User: What surface does this nanobody cover on its target, DNA primase from Salmonella enterica?
Target sequence: MTDILEIIRPHVHLERQGKNYVGLCPFHQEKTPSFTVDPSEQTFCCLGCGAHGDAGEFAKLMLMKGAGAVLNVKPSCRTEFHWSRCRSA
Starting nanobody: QVQLQESGGGLVQAGGSLRLSCAASAADIDFYSMGWYRQAPGKERAAAAAAFGDDLTVAADSVKGRFTISRDNAKNTVYLQMNSLKPEDTAVYYCAAFRIPGYAVWYWGQGTQVTVSS

A model of the two together, with the target as the first chain:
């Protein structure tokens, strides 16, 4: 299967941060990078909007973004739940 | 920058099949993720399928299992194989190429009409 970094890098500018990579989330508007890619787990997680998953989920969300869908996950409604998922993953 | 031209649309009976083609020029498609979108009259543009990298493809739920995206980088062409067509698949189908860090920029073709009769 294709490396998640190869899938994501063309669409998100990533900077290495420890064992992970961080950038601005492509699925919601933000000014502080909260989109994290874990190459060892082959997952991504956005601490701002809660979008998370594997390369397939990223691809699905990017597909829907091209249709003009506003991929809003309101951070206040999901902050505690999504933080827990990102840390567990 | 990349220029896309769709072809292969037409009139087909429900249950039938069509294969759409998207010829690209001015850039190699292997630098892009490629997708197909569709717009029925009076509706917003909807997702159909996309290909990421060499072997990752995804499809919208409404067409999953019926539509398959593929690419031929040597011919710089992307395809949409559409099977088990339904009247609700009637739409203008657009090819898209996308890749840009930061703000996503989408390059679109001009569209090809697909009409599925009952």
């Amino acid at each position: 299967m294709t490396d998640i970094l190869e899938i994501i890098r063309p669409h998100v500018h990533l900077e290495r941060q420890g064992k992970n990579y961080v950038g601005l989330c492509p699925f919601h508007q933000e000014k502080t990078p909260s989109f994290t890619v874990d190459p060892s787990e082959q997952t991504f997680c956005c601490l701002g909007c809660g979008a998370h998953g594997d390369a397939g989920e990223f691809a699905k969300l990017m597909l829907m973004k091209g249709a003009g869908a506003v991929l809003n996950v309101k951070p206040s409604c999901r902050t505690e739940f999504h933080w827990s998922r990102c840390r567990s993953a | 920058q990349v220029q896309l031209q769709e072809s292969g649309g037409g009139l087909v009976q429900a249950g039938g099949s069509l294969r759409l083609s998207c010829a690209a020029s001015a850039a190699d498609i292997d630098f892009y993720s490629m997708g197909w979108y569709r717009q029925a009259p009076g509706k917003e543009r909807a997702a159909a399928a996309a290909a990421f990298g060499d072997d990752l493809t995804v499809a919208a739920d409404s067409v999953k299992g019926r539509f398959t995206i593929s690419r031929d980088n040597a011919k710089n062409t992307v395809y949409l194989q559409m099977n088990s067509l339904k009247p609700e698949d009637t739409a203008v189908y657009y090819c898209a190429a996308f890749r840009i860090p930061g703000y996503a920029v989408w390059y679109w073709g001009q569209g090809t009409q697909v009409t599925v009769s009952s």

Advisor: It covers a largely helical patch running from target A55 to A67, together with I7 and the neighbouring loop residues T2, P10, H11 and H13. The nanobody meets it with all three CDRs and part of its framework. Numbering runs sequentially along each chain, with no antibody scheme. Every structure and outcome here is a computed prediction, and none is a laboratory measurement.

User: Let's call the best design so far the parent, and compare each mutant with it. What does W106→L in CDR3 do?

Advisor: It is predicted to bind worse. The tryptophan lies against target M62, K65 and G66, whereas leucine only grazes G66, and binder R99 also loses touch with target P10. A broad ring probably covers this stretch of helix in a way the smaller side chain cannot.

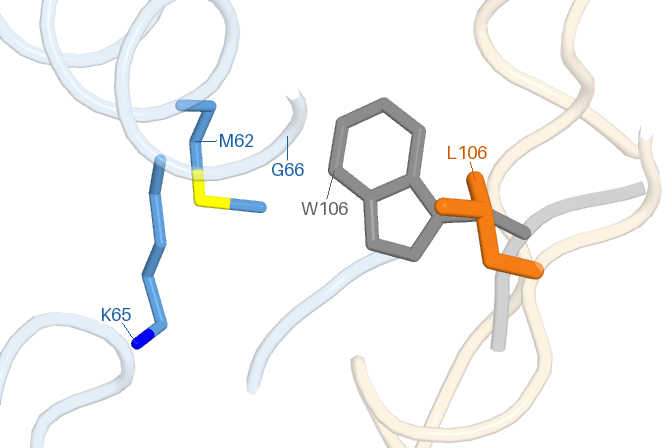
W106→L beside target M62, K65 and G66, with the old side chain gray, the new one orange and target residues blue. Throughout, dashed lines are the polar contacts of just the one model drawn; the text follows the consensus of the predictions, so the two can differ.

User: What about G53→P in CDR2?

Advisor: A much weaker binder is expected, with no reliable docked structure. The glycine hardly reaches target I7, so lost contact explains little. Proline restricts the backbone and may distort the turn next to binder F52.

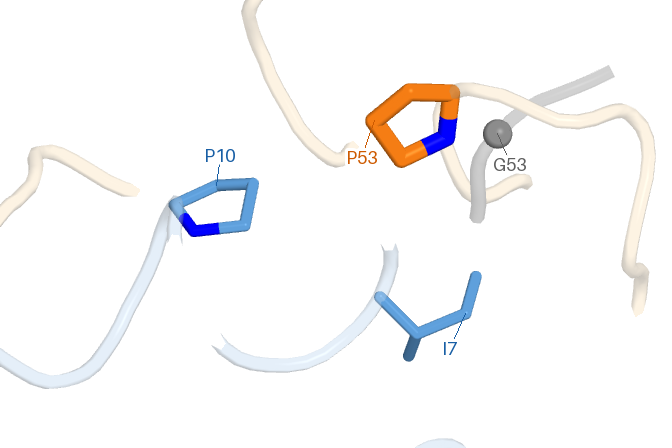
G53→P with target I7 and P10.

User: And V58→A, also in CDR2?

Advisor: That is predicted to be very harmful. Valine nestles against target A59, K60 and L63, and with alanine the complex cannot be modelled confidently. Removing two methyl groups likely leaves a gap against the helix.

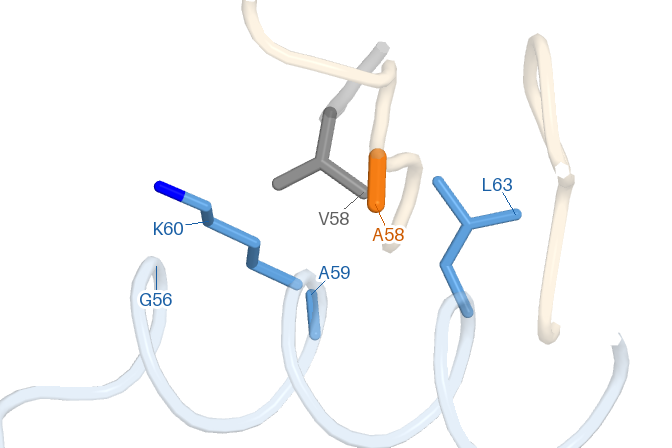
V58→A with target G56, A59, K60 and L63.

User: How does A50→L fare?

Advisor: The mutant is predicted to bind far worse, and its placement is uncertain. This CDR2 alanine touches target L63, which is also surrounded by binder Y37, A47 and V58. There is probably too little room for a longer side chain.

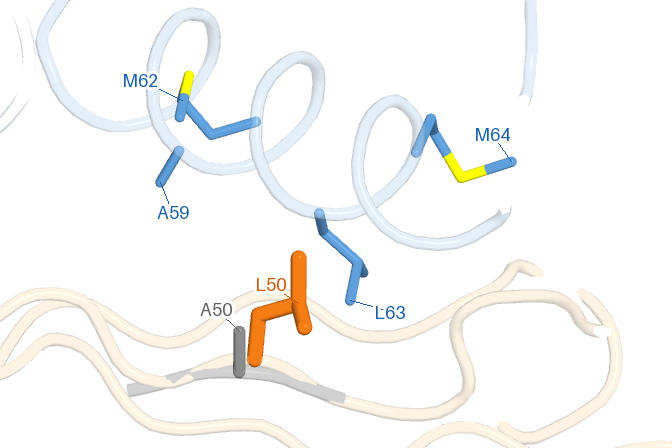
A50→L, laid onto the parent's pose, with target A59, M62, L63 and M64.

User: What happens with L56→P?

Advisor: It is expected to be a far weaker binder, with no dependable binding mode. The CDR2 leucine rests on target I7, A55, G56 and A59, whose small side chains, I7 aside, let it approach the helix closely. Proline has less reach and may also bend the loop.

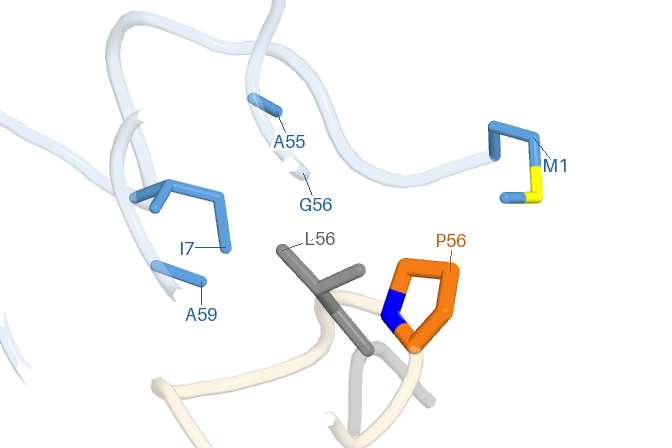
L56→P, laid onto the parent's pose, with target M1, I7, A55, G56 and A59.

User: Suppose D55→S and L56→F come together.

Advisor: The pair is predicted to bind worse. Serine keeps the aspartate's hydrogen bond to target T2, while phenylalanine holds target I7 and A55 but loses G56 and A59. Binder F52 gains target L63, but binder Y37 loses it, and V58 loses both K60 and L63. The rigid ring may shift the packing along the helix, though neither substitution is tested alone.

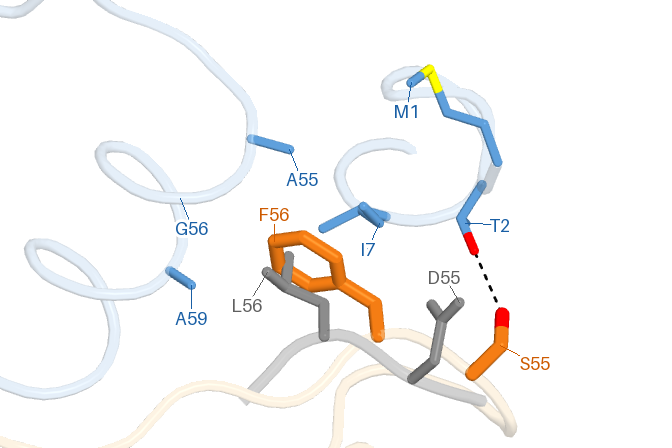
D55→S and L56→F with target M1, T2, I7, A55, G56 and A59.

User: And the nanobody's A59→V with F98→L?

Advisor: Together they are predicted to be very harmful, leaving no trustworthy model of the complex. Binder A59, in CDR2, only brushes target K60 and L63, while F98, in CDR3, presses on target H11 and M62. Valine could crowd the helix, or leucine could fail to replace the aromatic ring; the two effects cannot be separated.

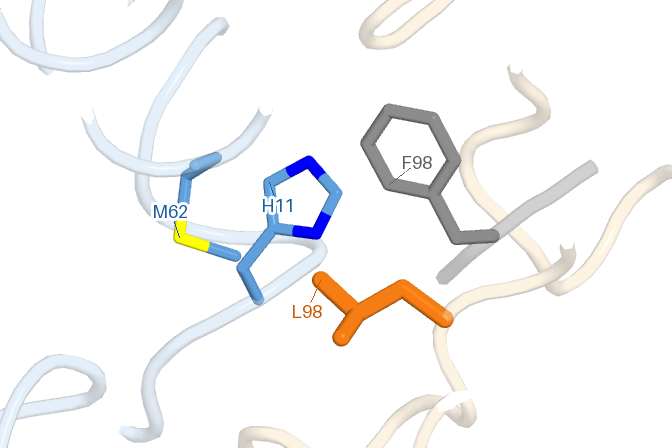
F98→L with target H11 and M62.

User: What does F52→V do?

Advisor: This mutant is predicted to bind much worse, and it finds no convincing position on the target. The CDR2 phenylalanine touches target I7, H11, A59 and M62, bridging the loop and the helices. Valine is hydrophobic too, but presumably too short to span them.

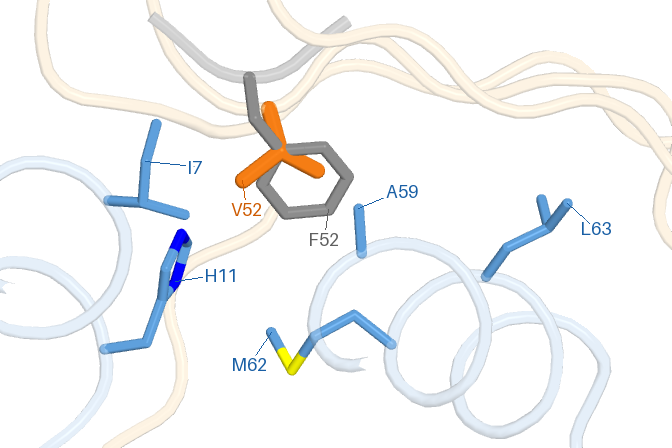
F52→V with target I7, H11, A59, M62 and L63.

User: How about I100→L in CDR3?

Advisor: It is expected to be a stronger binder, and becomes the parent. The contacts do not explain why: isoleucine's backbone hydrogen-bonds to the backbone of target P10, whereas leucine only skims P10 and H11. Moving the side-chain branch away from the backbone might ease the loop's conformation, but that is a guess.

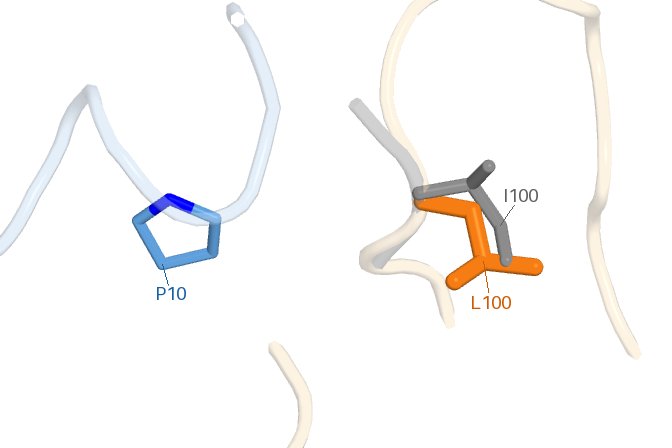
I100→L with target P10.

User: What about its neighbour, P101→R?

Advisor: Arginine is predicted to bind better, so it is carried forward with L100. In the parent, proline touches only target H11. Arginine lies along H11, V12 and H13, hydrogen-bonds to H13, and makes a backbone hydrogen bond with the backbone of P10. Binder L100 also gains packing against target M62 and K65. Proline has no backbone NH to donate, so replacing it plausibly helps the two loops pair, while the long side chain adds reach.

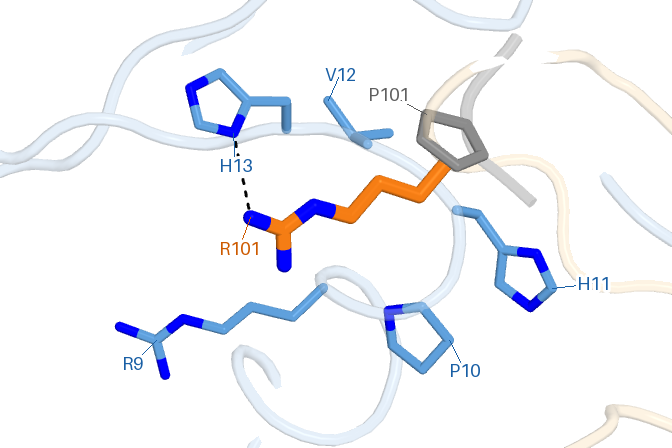
P101→R with target R9, P10, H11, V12 and H13.

User: What if F98→Y is combined with L100→Y?

Advisor: The prediction is for far worse binding, with no well-defined complex. In the parent, both residues pack against target H11 and M62; L100 also reaches K65 and uses its backbone to hydrogen-bond with P10 and H11. An added hydroxyl at 98 or a bulky ring at 100 could overfill this shared space, and either or both may be responsible.

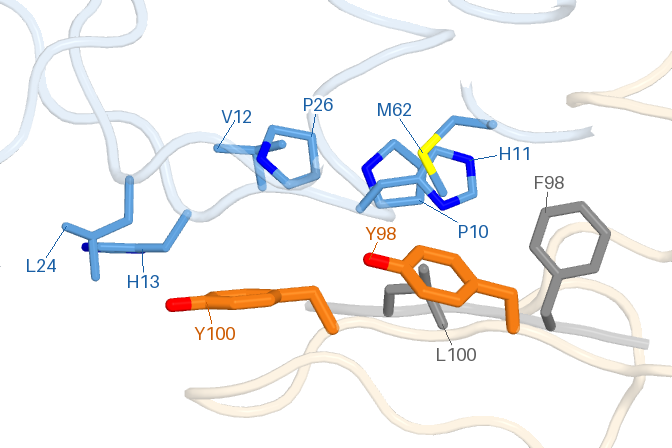
F98→Y and L100→Y with target P10, H11, V12, H13, L24, P26 and M62.

User: And R99→K?

Advisor: It is predicted to be very harmful, despite keeping the charge. Arginine leans on target P10, while lysine makes only glancing contact with P10 and H11. Binder L100 loses its backbone bond to P10, and R101 loses both its packing and its hydrogen bond with H13; W106 gains contact with target K65. This suggests that arginine helps hold CDR3 in shape for its neighbours.

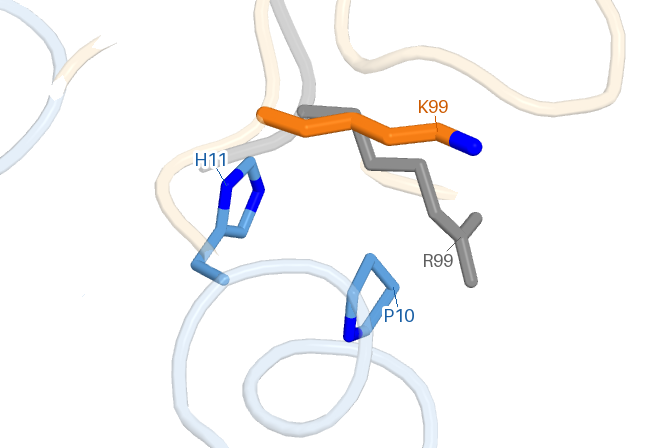
R99→K with target P10 and H11.

User: How do A104→E and V105→Q fare together?

Advisor: The double mutant is predicted to bind better and becomes the new parent. Neither original CDR3 residue has a lasting contact with the target. Glutamate now forms a salt bridge with target K65, while glutamine still makes no steady contact. Pairing opposite charges is the likely benefit, although a contribution from Q105 cannot be excluded.

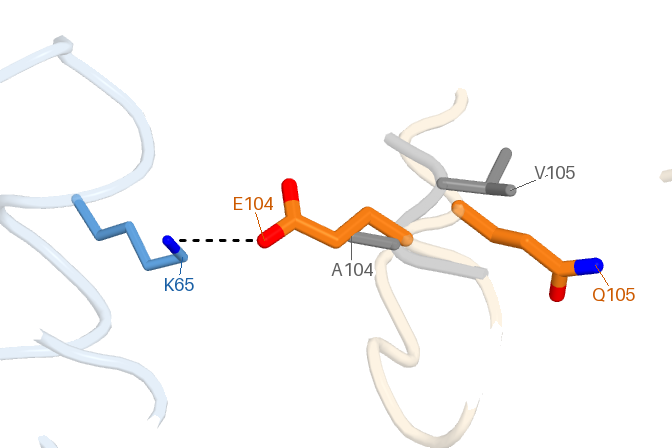
A104→E and V105→Q with target K65.

User: What about A50→W with W106→L?

Advisor: A far weaker binder is expected, and its docking is unreliable. In the parent, A50 touches target L63 and W106 touches target G66. Changing either position alone was predicted to be harmful on the starting design. Tryptophan at 50 probably meets the same lack of space as leucine, with the lost ring at 106 perhaps adding to the cost.

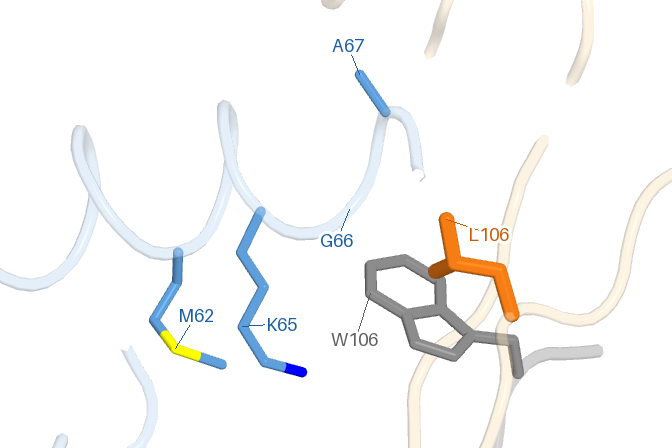
W106→L with target M62, K65, G66 and A67.

User: What does D30→S in CDR1 do?

Advisor: It is predicted to be harmless, with about the same binding, and the parent stays. Neither residue makes a persistent contact with the target, which probably explains why removing the charge matters so little.

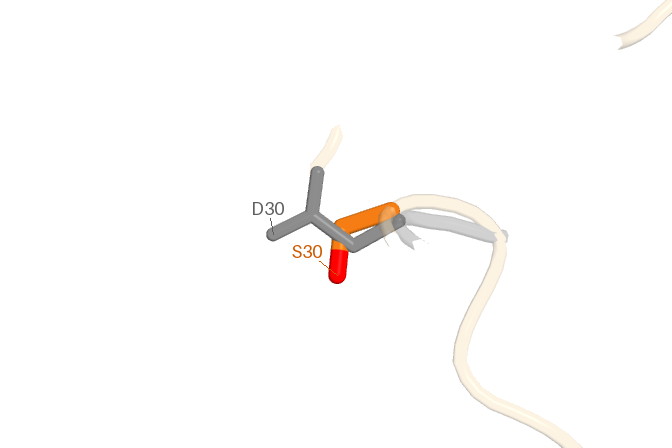
D30→S, with no target residue close enough to draw.

User: And D55→T?

Advisor: Predicted binding is essentially unchanged, so the parent keeps its aspartate. That residue now barely reaches target T2, while threonine hydrogen-bonds to it. A bond at the edge of the interface may gain little over bonding to water.

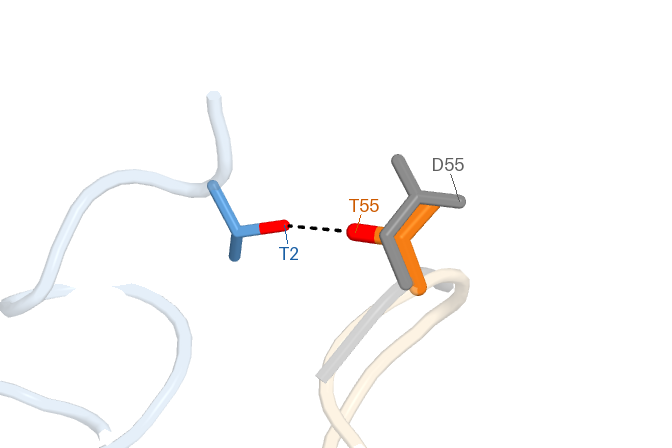
D55→T with target T2.

User: How does V58→F fare?

Advisor: It is predicted to bind far worse, with no credible arrangement on the target. Valine fits against target A59, K60 and L63, where phenylalanine is probably too bulky. Since alanine is also predicted to be very harmful, this site seems to need a closely matched size.

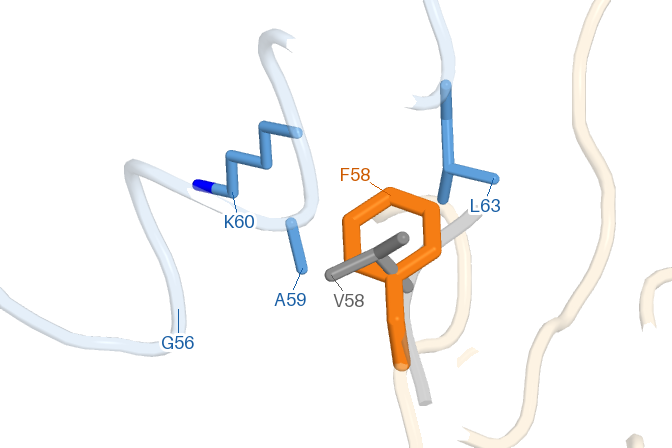
V58→F with target G56, A59, K60 and L63.

User: What about L100→M with R101→Y?

Advisor: This mutant is expected to be a weaker binder. Methionine keeps the packing on target H11, M62 and K65 and the backbone bond to H11. Tyrosine keeps V12 and H13, including the hydrogen bond, but loses H11. Both positions lose their backbone bonds with target P10, and binder R99 no longer rests on it. CDR3 seems to lift away from P10, though the responsible substitution is unknown.

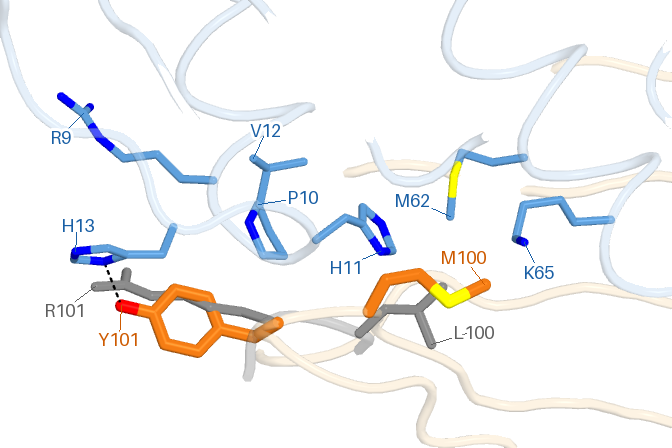
L100→M and R101→Y with target R9, P10, H11, V12, H13, M62 and K65.

User: Which design comes out best overall?

Advisor: The one carrying I100→L, P101→R, A104→E and V105→Q, all in CDR3. It is predicted to bind far better than the starting nanobody, and its interface is modelled with confidence.
Final nanobody: QVQLQESGGGLVQAGGSLRLSCAASAADIDFYSMGWYRQAPGKERAAAAAAFGDDLTVAADSVKGRFTISRDNAKNTVYLQMNSLKPEDTAVYYCAAFRLRGYEQWYWGQGTQVTVSS

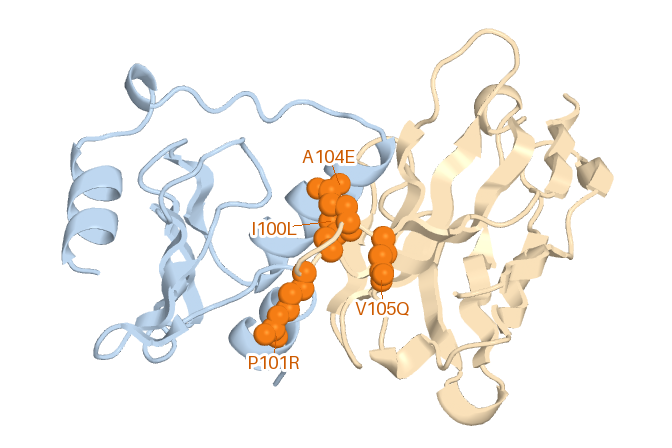
The whole final complex, with the target pale blue, the nanobody pale orange and the side chains that differ from the start as orange spheres.

User: So what does this target want from a binder?

Advisor: The predictions favor closely fitted hydrophobic side chains against the helical patch: a small alanine at binder position 50, a broad phenylalanine at 52, leucine at 56, a mid-sized valine at 58 and tryptophan at 106. Framework Y37 and R45 hydrogen-bond to the backbone of target L63 and G66, and binder S33 to target H11, though these positions are not varied.

In CDR3, they favor F98 and L100 against target H11 and M62, arginine at 99 beside target P10, and arginine at 101 reaching target H13, with the backbone at 100 and 101 paired to P10. An acidic residue at 104 suits target K65, with the caveat that it arrives alongside Q105. Binder positions 30 and 55 appear to tolerate the small polar replacements tried.

The predictions argue against proline at binder positions 53, 56 or 101, extra bulk at 50 or 58, smaller side chains at 52, 58 or 106, and changes that pull CDR3 off target P10, even one as mild-looking as lysine at 99.